# Side-chain swaps in a minibinder against a Derxia Hpt domain

The starting design was a 63-residue minibinder, modelled with its third and fourth helices and the loop between them resting against an Hpt domain-containing protein from Derxia.

Target sequence: MLSRDNPPVFDPAALDRLRIPVGAGQVPLVVTTLRLFIETTPKLANDVIRGLRDGDVDTTRLAAHTLKSNSAIVGAEALAALARDIELKARDGKLESAVASRFEKLYAESVAKLVGALADESRKAGIG

Starting binder sequence: MLFDEVKEKVKDMSDEELYEYMIEIKEKYSDKISKAEYYQVIAYIYFKYFKNPDPDFLFFLLN

Co-folded model of the target and the binder:
Amino acid sequence: MLSRDNPPVFDPAALDRLRIPVGAGQVPLVVTTLRLFIETTPKLANDVIRGLRDGDVDTTRLAAHTLKSNSAIVGAEALAALARDIELKARDGKLESAVASRFEKLYAESVAKLVGALADESRKAGIG
Amino acid sequence: MLFDEVKEKVKDMSDEELYEYMIEIKEKYSDKISKAEYYQVIAYIYFKYFKNPDPDFLFFLLN
Repeated sequence: MLSRDNPPVFDPAALDRLRIPVGAGQVPLVVTTLRLFIETTPKLANDVIRGLRDGDVDTTRLAAHTLKSNSAIVGAEALAALARDIELKARDGKLESAVASRFEKLYAESVAKLVGALADESRKAGIG
Repeated sequence: MLFDEVKEKVKDMSDEELYEYMIEIKEKYSDKISKAEYYQVIAYIYFKYFKNPDPDFLFFLLN
């Protein structure tokens, strides 16, 4: 089992835990979760990028922790893995500012995949 | 409305207070409102207000 050594940008199997039946015409949990991820994480990503560049250990640690958690829920496995590494180094006071560009690129790629997933799940649920 | 009540109550809560409040929501409301409304409330609090979120807790609340 080597997927953690090479985590995918998006693992759609993660969404299976979010596919809990709701009533017809109601917004499913998977759609709600994807919307909230896309809505809330831009600020977190900016905090990680600025924190890495400015050496702000506490901001970086907190934002990276939350991104790690939320990325894992939606199947953004590569982003979760990078956020975990950033969080751990921040806990040790060892920020690597060179990671900021890699993080920024991975975040953008991850969101693009999740926007696609949101569109697919919305169509399946009949809510556009 | 539960969602309006929740927004007012959670805005100043610590993570510890949110943990207790979300357990209360599950106990009082999970069988009394639609699943979609319950999930919206739970996901809203989880994603918007926890400073140190734990995904295991989210999935506990969803079951």

All structures and outcomes here came from prediction, not from measurement.

On binder helix 3, Ala36 and Tyr39 met the target loop around Val22, and Tyr46 hydrogen-bonded to target Ser69. Phe47 sat among target Thr33, Leu36, Phe37, Asn70 and Ile73, while Lys48 formed a salt bridge with target Glu39. The binder's loop made backbone hydrogen bonds to target His65 and Thr66, and helix 4 covered a largely hydrophobic patch including target Leu18, Leu29 and Ile73.

Each trial altered the running best, initially this design. Residues belong to the binder unless marked as the target's.

## Trial 1

The binder carrying Val41→Ile + Asn52→Phe was predicted to outperform the starting design, and both swaps were kept. In the loop, Asn52 had only grazed target Leu62 and His65, whereas the phenyl ring packed against both. Position 41, on helix 3, made no lasting target contact either way. The added packing was the likelier cause, though the swaps were not separated.

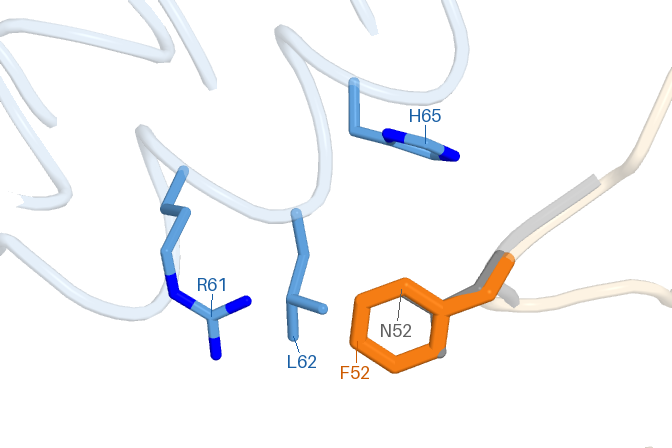
Asn52→Phe beside target Arg61, Leu62 and His65, with the old side chain gray, the new one orange and target residues blue. Here and below, any dashes link polar atoms that lie close in one sampled model; a bond that most other predictions lack is treated as absent in the text.

## Trial 2

By the model's reckoning, Ser30→Lys + Pro55→Lys gave a stronger binder, which became the running best. On helix 4, Pro55 had touched target Ser69 and Ile73; the longer lysine lay along target Ala72 and Ile73. Lys48 also picked up contact with target Leu36. Position 30, on helix 2, had no steady contact before or after, and neither swap could be credited alone.

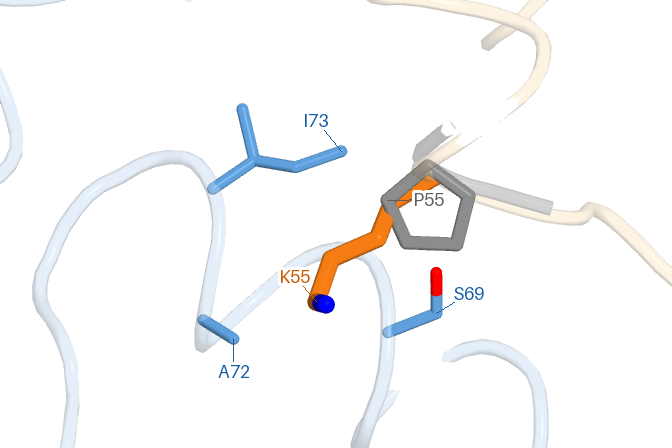
Pro55→Lys beside target Ser69, Ala72 and Ile73.

## Trial 3

Modelled with the target, Phe47→Tyr + Leu62→Ala seemed a far weaker binder than the running best. No reliable pose emerged, so the new contacts were unknown. Tyrosine may have pushed a hydroxyl into the mostly nonpolar site around Phe47, while alanine removed the bulk that had reached target Leu29 from helix 4.

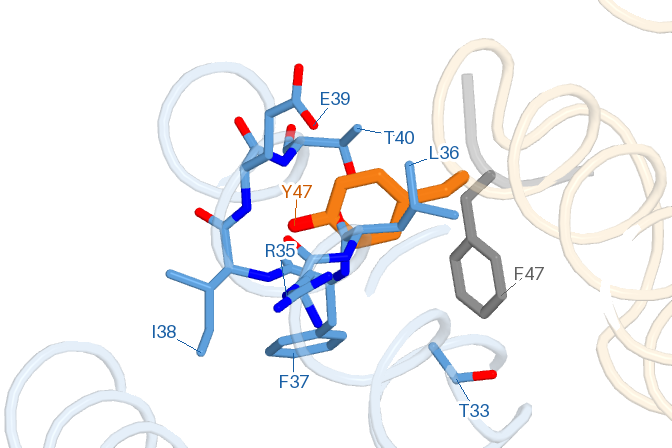
Phe47→Tyr, laid onto the earlier design's pose, near target Thr33, Leu36 and Phe37.

## Trial 4

The binder carrying Phe59→Lys fell far below the running best in predicted binding. The helix 4 ring had rested on target Arg17 and Leu18, but lysine brought a positive charge close to that arginine. Contacts with target Val22 and Ala72 were lost elsewhere. Both the missing ring and charge repulsion plausibly contributed.

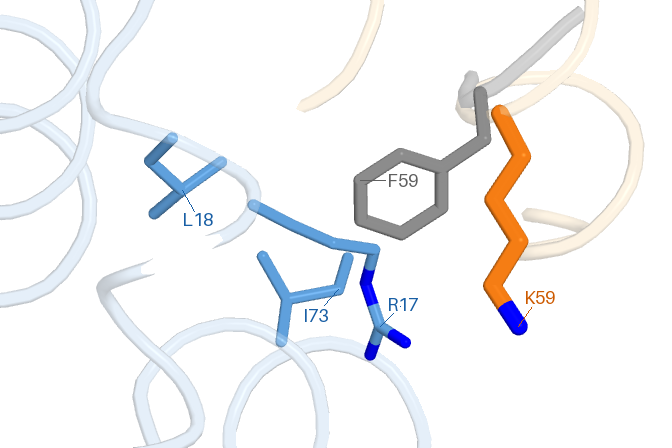
Phe59→Lys beside target Arg17, Leu18 and Ile73.

## Trial 5

The model rated Phe52→Asp a weaker binder than the running best. Aspartate hydrogen-bonded to target His65 but gave up the packing on target Leu62 and His65, and Lys48 lost its salt bridge. A small polar group apparently could not replace the ring's broad surface.

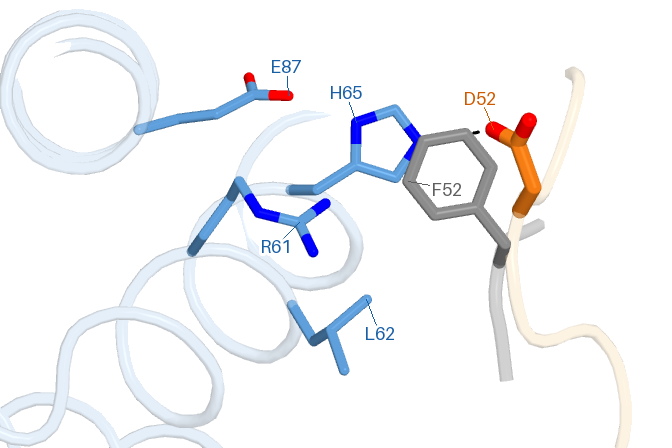
Phe52→Asp beside target Leu62, His65 and Glu87.

## Trial 6

In the modelled complex, Ala36→Leu + Phe52→Gln appeared to bind far more weakly than the running best. The binder could not be placed with confidence. Leucine may have crowded target Val22 and Gln26, where alanine had fitted, and glutamine removed the loop's aromatic ring, but their shares of the loss were unknown.

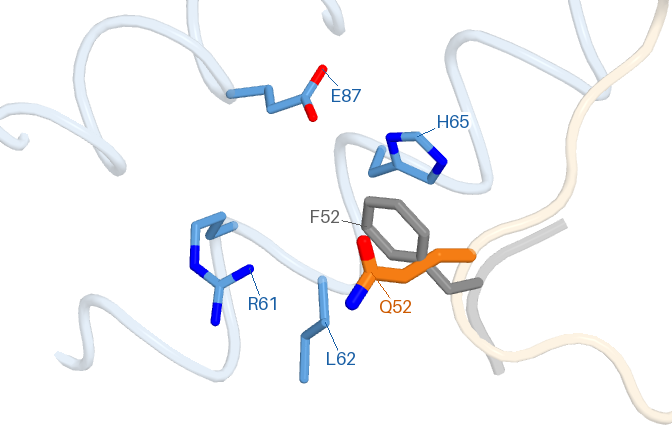
Phe52→Gln near target Leu62, His65 and Glu87.

## Trial 7

With Leu58→Phe, the binder was predicted to outperform the running best, and the swap was carried forward. Leucine on helix 4 had reached only target Ile73, while the larger ring spanned target Leu18 and Ile73, probably filling that hydrophobic patch more fully.

Phe59 gave up target Leu18, but Lys35 gained contact with target Val22, binder Leu62 reached target Ile20, and the Lys55 backbone hydrogen-bonded to target Ser69.

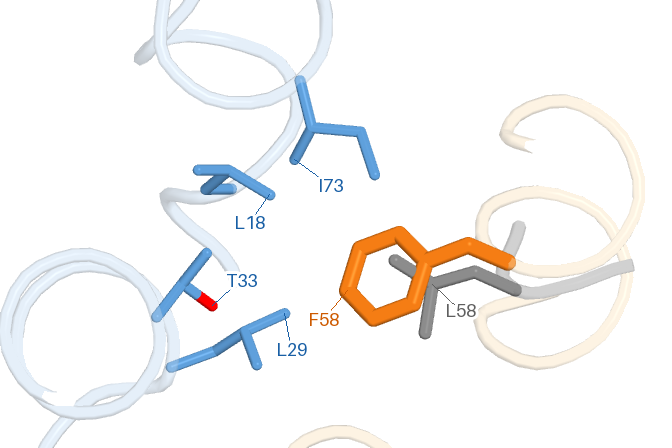
Leu58→Phe beside target Leu18, Leu29, Thr33 and Ile73.

## Trial 8

By the model's reckoning, Phe52→Tyr bound about as well as the running best, which kept its phenylalanine. Tyrosine preserved the packing on target Leu62 and His65 and added a hydrogen bond to target Glu87. The ring seemed to matter most, perhaps because the new bond merely replaced bonds to water.

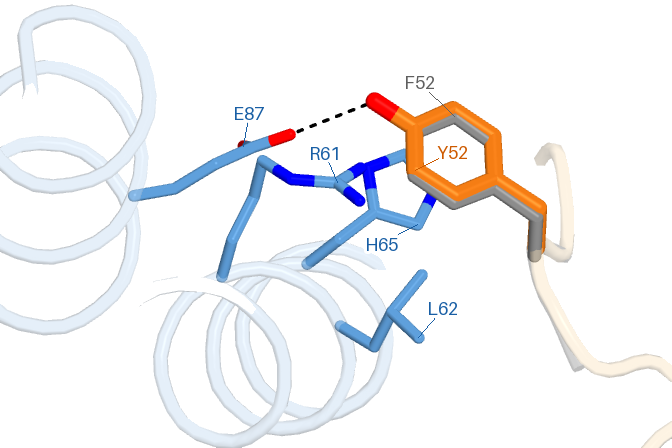
Phe52→Tyr beside target Leu62, His65 and Glu87.

## Trial 9

Modelled with the target, Lys35→Tyr seemed a far weaker binder than the running best. This helix 3 position left target Val22 for target Ser69 and Ile73, elsewhere in the site. Tyr39 traded target Ile20 and Val22 for a hydrogen bond to target Thr33, and Phe47 lost target Phe37. Together, these changes suggested that the binder had shifted into a poorer fit.

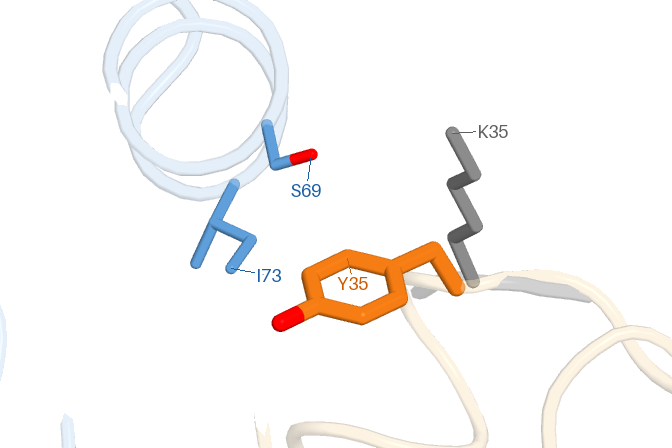
Lys35→Tyr near target Ser69 and Ile73, with the old binder laid onto the new pose.

## Trial 10

The binder carrying Phe59→Tyr roughly matched the running best in predicted binding and was not adopted. Tyrosine stayed against target Arg17 but left target Ile73, while Phe58 lost target Leu18. Keeping a similar ring beside the arginine was apparently enough to make those losses tolerable.

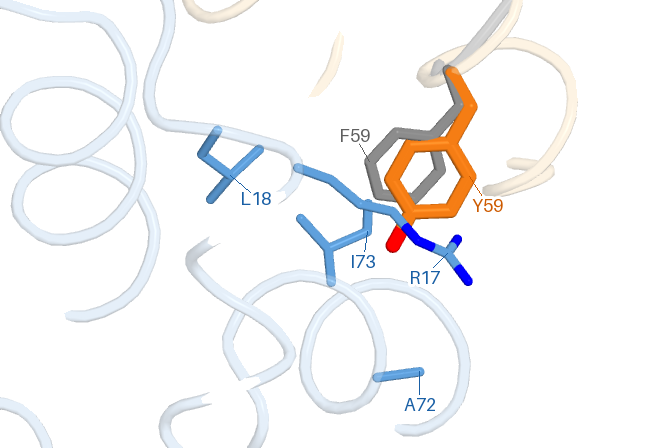
Phe59→Tyr beside target Arg17, Leu18 and Ile73.

## Trial 11

The model judged Asp54→Ser + Lys55→Ile a weaker binder than the running best. Loop position 54 only brushed target Ser69 with either residue. Isoleucine retained packing on target Ala72 and Ile73 but lacked the backbone hydrogen bond to target Ser69. Lys35 lost target Val22, although Phe59 regained target Leu18. These changes did not single out either swap.

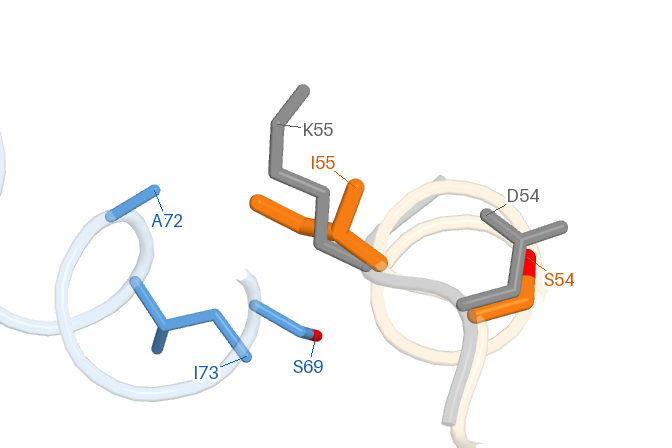
Asp54→Ser + Lys55→Ile beside target Ser69, Ala72 and Ile73.

## Trial 12

In the computed complex, Phe58→Met looked a far weaker binder than the running best. Methionine, like the original leucine, touched target Ile73 without reaching target Leu18. Lys35, Phe47 and binder Leu62 also lost contacts, suggesting that the rigid ring helped seat the wider interface in a way a flexible chain could not.

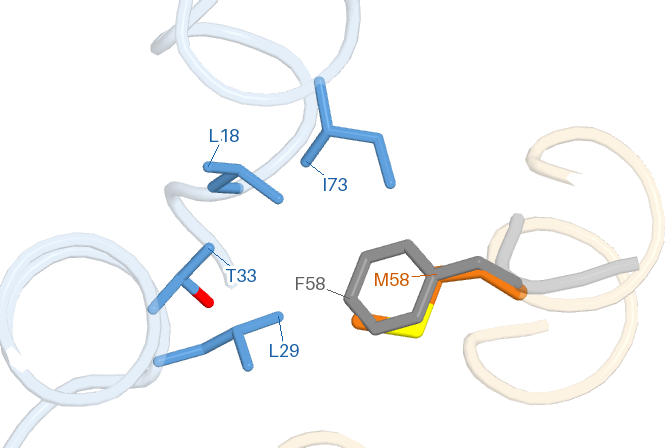
Phe58→Met beside target Leu18, Leu29, Thr33 and Ile73.

## Trial 13

With Phe59→Glu, the binder was predicted to underperform the running best by a wide margin. Glutamate formed a salt bridge with target Arg17 but sacrificed the ring's packing on target Arg17 and Ile73. Lys55 ended up near that positive arginine, and Tyr46 lost its hydrogen bond to target Ser69. Since both charges fared badly at position 59, aromatic packing probably mattered more than charge pairing.

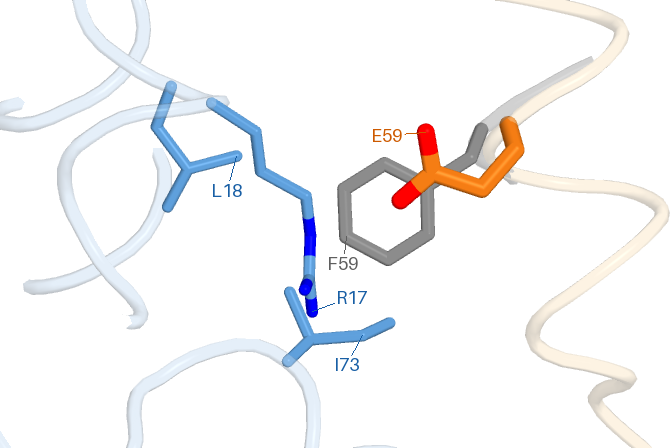
Phe59→Glu beside target Arg17, Leu18 and Ile73.

## Trial 14

By the model's reckoning, Lys55→Pro was about as good a binder as the running best, and lysine stayed. The restored proline packed against target Ser69 and Ile73, without lysine's backbone hydrogen bond or its contact with target Ala72. Neither interaction therefore seemed essential in this design.

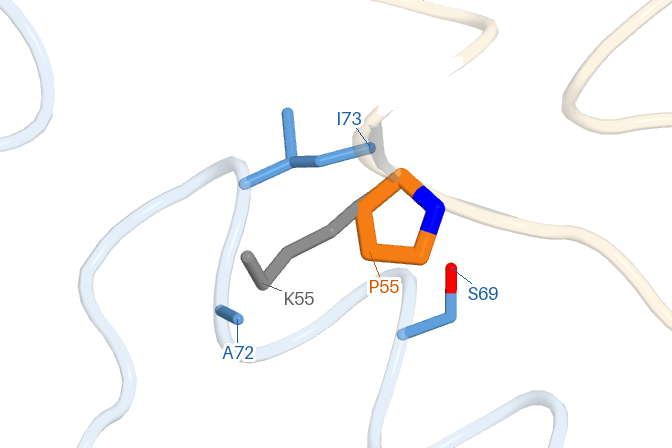
Lys55→Pro beside target Ser69, Ala72 and Ile73.

## Trial 15

Modelled with the target, Phe47→Tyr + Phe59→Trp seemed a far weaker binder than the running best. Both swaps enlarged well-packed rings, and no trustworthy pose resulted. Tyr47 had also featured in trial 3, which cast suspicion on its hydroxyl, but it was never tested alone.

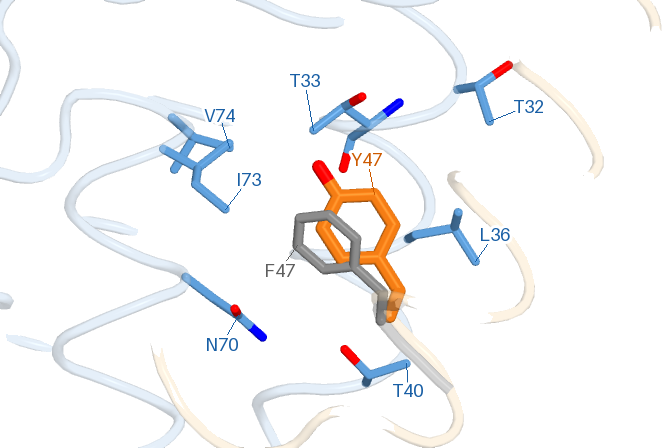
Phe47→Tyr, laid onto the earlier design's pose, near target Thr33, Leu36, Asn70 and Ile73.

## Trial 16

The binder carrying Tyr39→Met + Lys55→Ser trailed the running best in predicted binding. Methionine kept target Ile20 and Leu29 but lost target Val22, as did Lys35. Serine retained the backbone hydrogen bond and target Ile73 but missed target Ala72. Because proline had managed without that alanine, the looser hold on the target loop was the likelier, though unproven, cause.

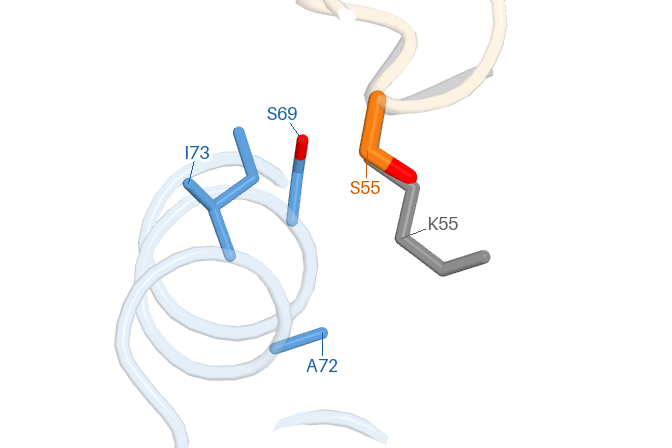
Lys55→Ser beside target Ser69, Ala72 and Ile73.

## Trial 17

The model rated Asp54→Glu a far weaker binder than the running best. Aspartate had hardly reached target Ser69, whereas glutamate, one methylene longer, lay against hydrophobic target Ile73. Lys55 lost target Ser69 and Ala72, and Lys48 lost target Leu36. New contacts from Phe57, Phe58 and Leu61 suggested that this conservative swap had repositioned helix 4.

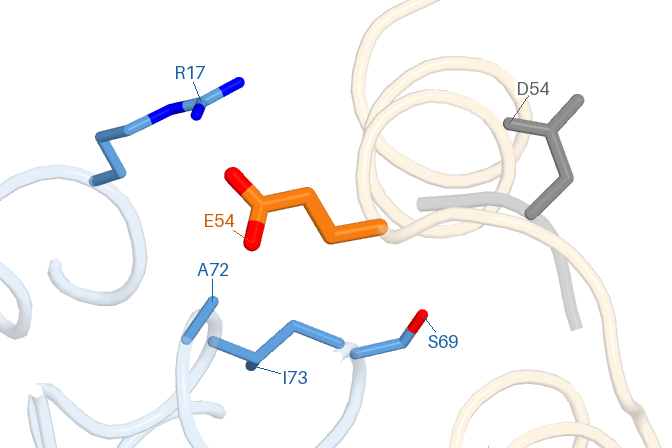
Asp54→Glu near target Arg17, Ser69 and Ile73, with the old binder laid onto the new pose.

## Trial 18

In the modelled complex, Ala36→Lys + Phe59→Leu appeared to bind far more weakly than the running best. Lysine kept target Gln26 but lost target Val22, as did Tyr39. Leucine touched target Arg17 but not Ile73, and Phe58 lost target Leu18. Hydrophobic packing thinned around both swaps, so either could have been responsible.

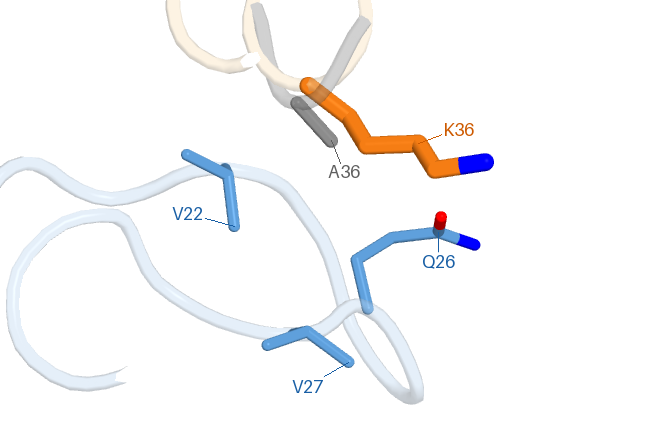
Ala36→Lys beside target Val22, Gln26 and Val27.

## Trial 19

With Lys48→Ile, the binder was predicted to fall far short of the running best. Lysine on helix 3 had lain across target Leu36 and Thr40 and paired its charge with target Glu39. Isoleucine kept only the threonine contact, so both reach and positive charge probably counted here.

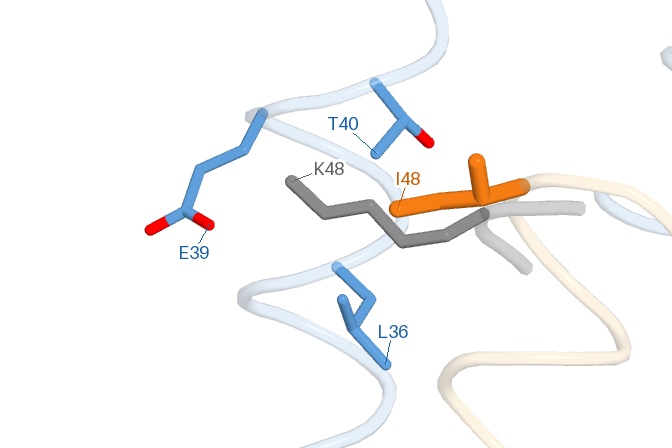
Lys48→Ile beside target Leu36, Glu39 and Thr40.

## The overall best design

The best design came from trial 7 and carried Ser30→Lys + Val41→Ile + Asn52→Phe + Pro55→Lys + Leu58→Phe. It was predicted to bind far better than the start, with a confidently modelled interface.

Final binder sequence: MLFDEVKEKVKDMSDEELYEYMIEIKEKYKDKISKAEYYQIIAYIYFKYFKFPDKDFFFFLLN

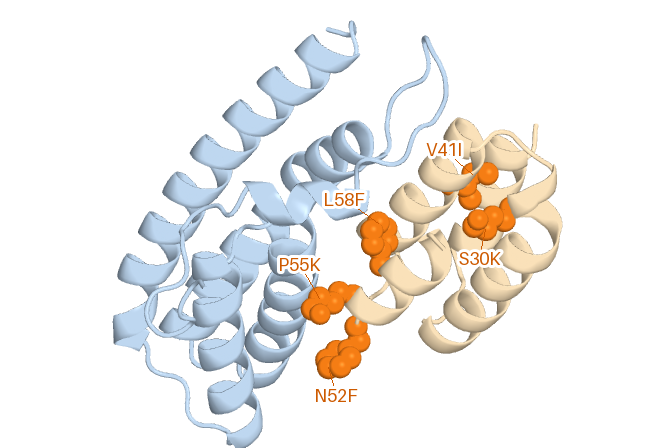
The whole final complex, with the target pale blue, the binder pale orange and side chains that differ from the start as orange spheres.

## What this target wants from a binder

The predictions favored an interface carried by aromatic rings: Phe58 across target Leu18 and Ile73, phenylalanine or tyrosine at 59 against target Arg17, and either ring at 52 against target Leu62 and His65. They also favored the long, positive Lys48 beside target Glu39. Paired swaps gave less direct support for keeping Phe47 in its largely nonpolar site, Tyr39 and a small Ala36 against the target loop, and binder Leu62 on target Leu29. Position 55 accepted lysine or proline.

The predictions argued against either charge at 59, aspartate at 52, methionine at 58 and isoleucine at 48, and against tyrosine at 35 or glutamate at 54, which appeared to shift the binder. In these models, a new hydrogen bond or salt bridge did not repay the loss of a well-packed ring.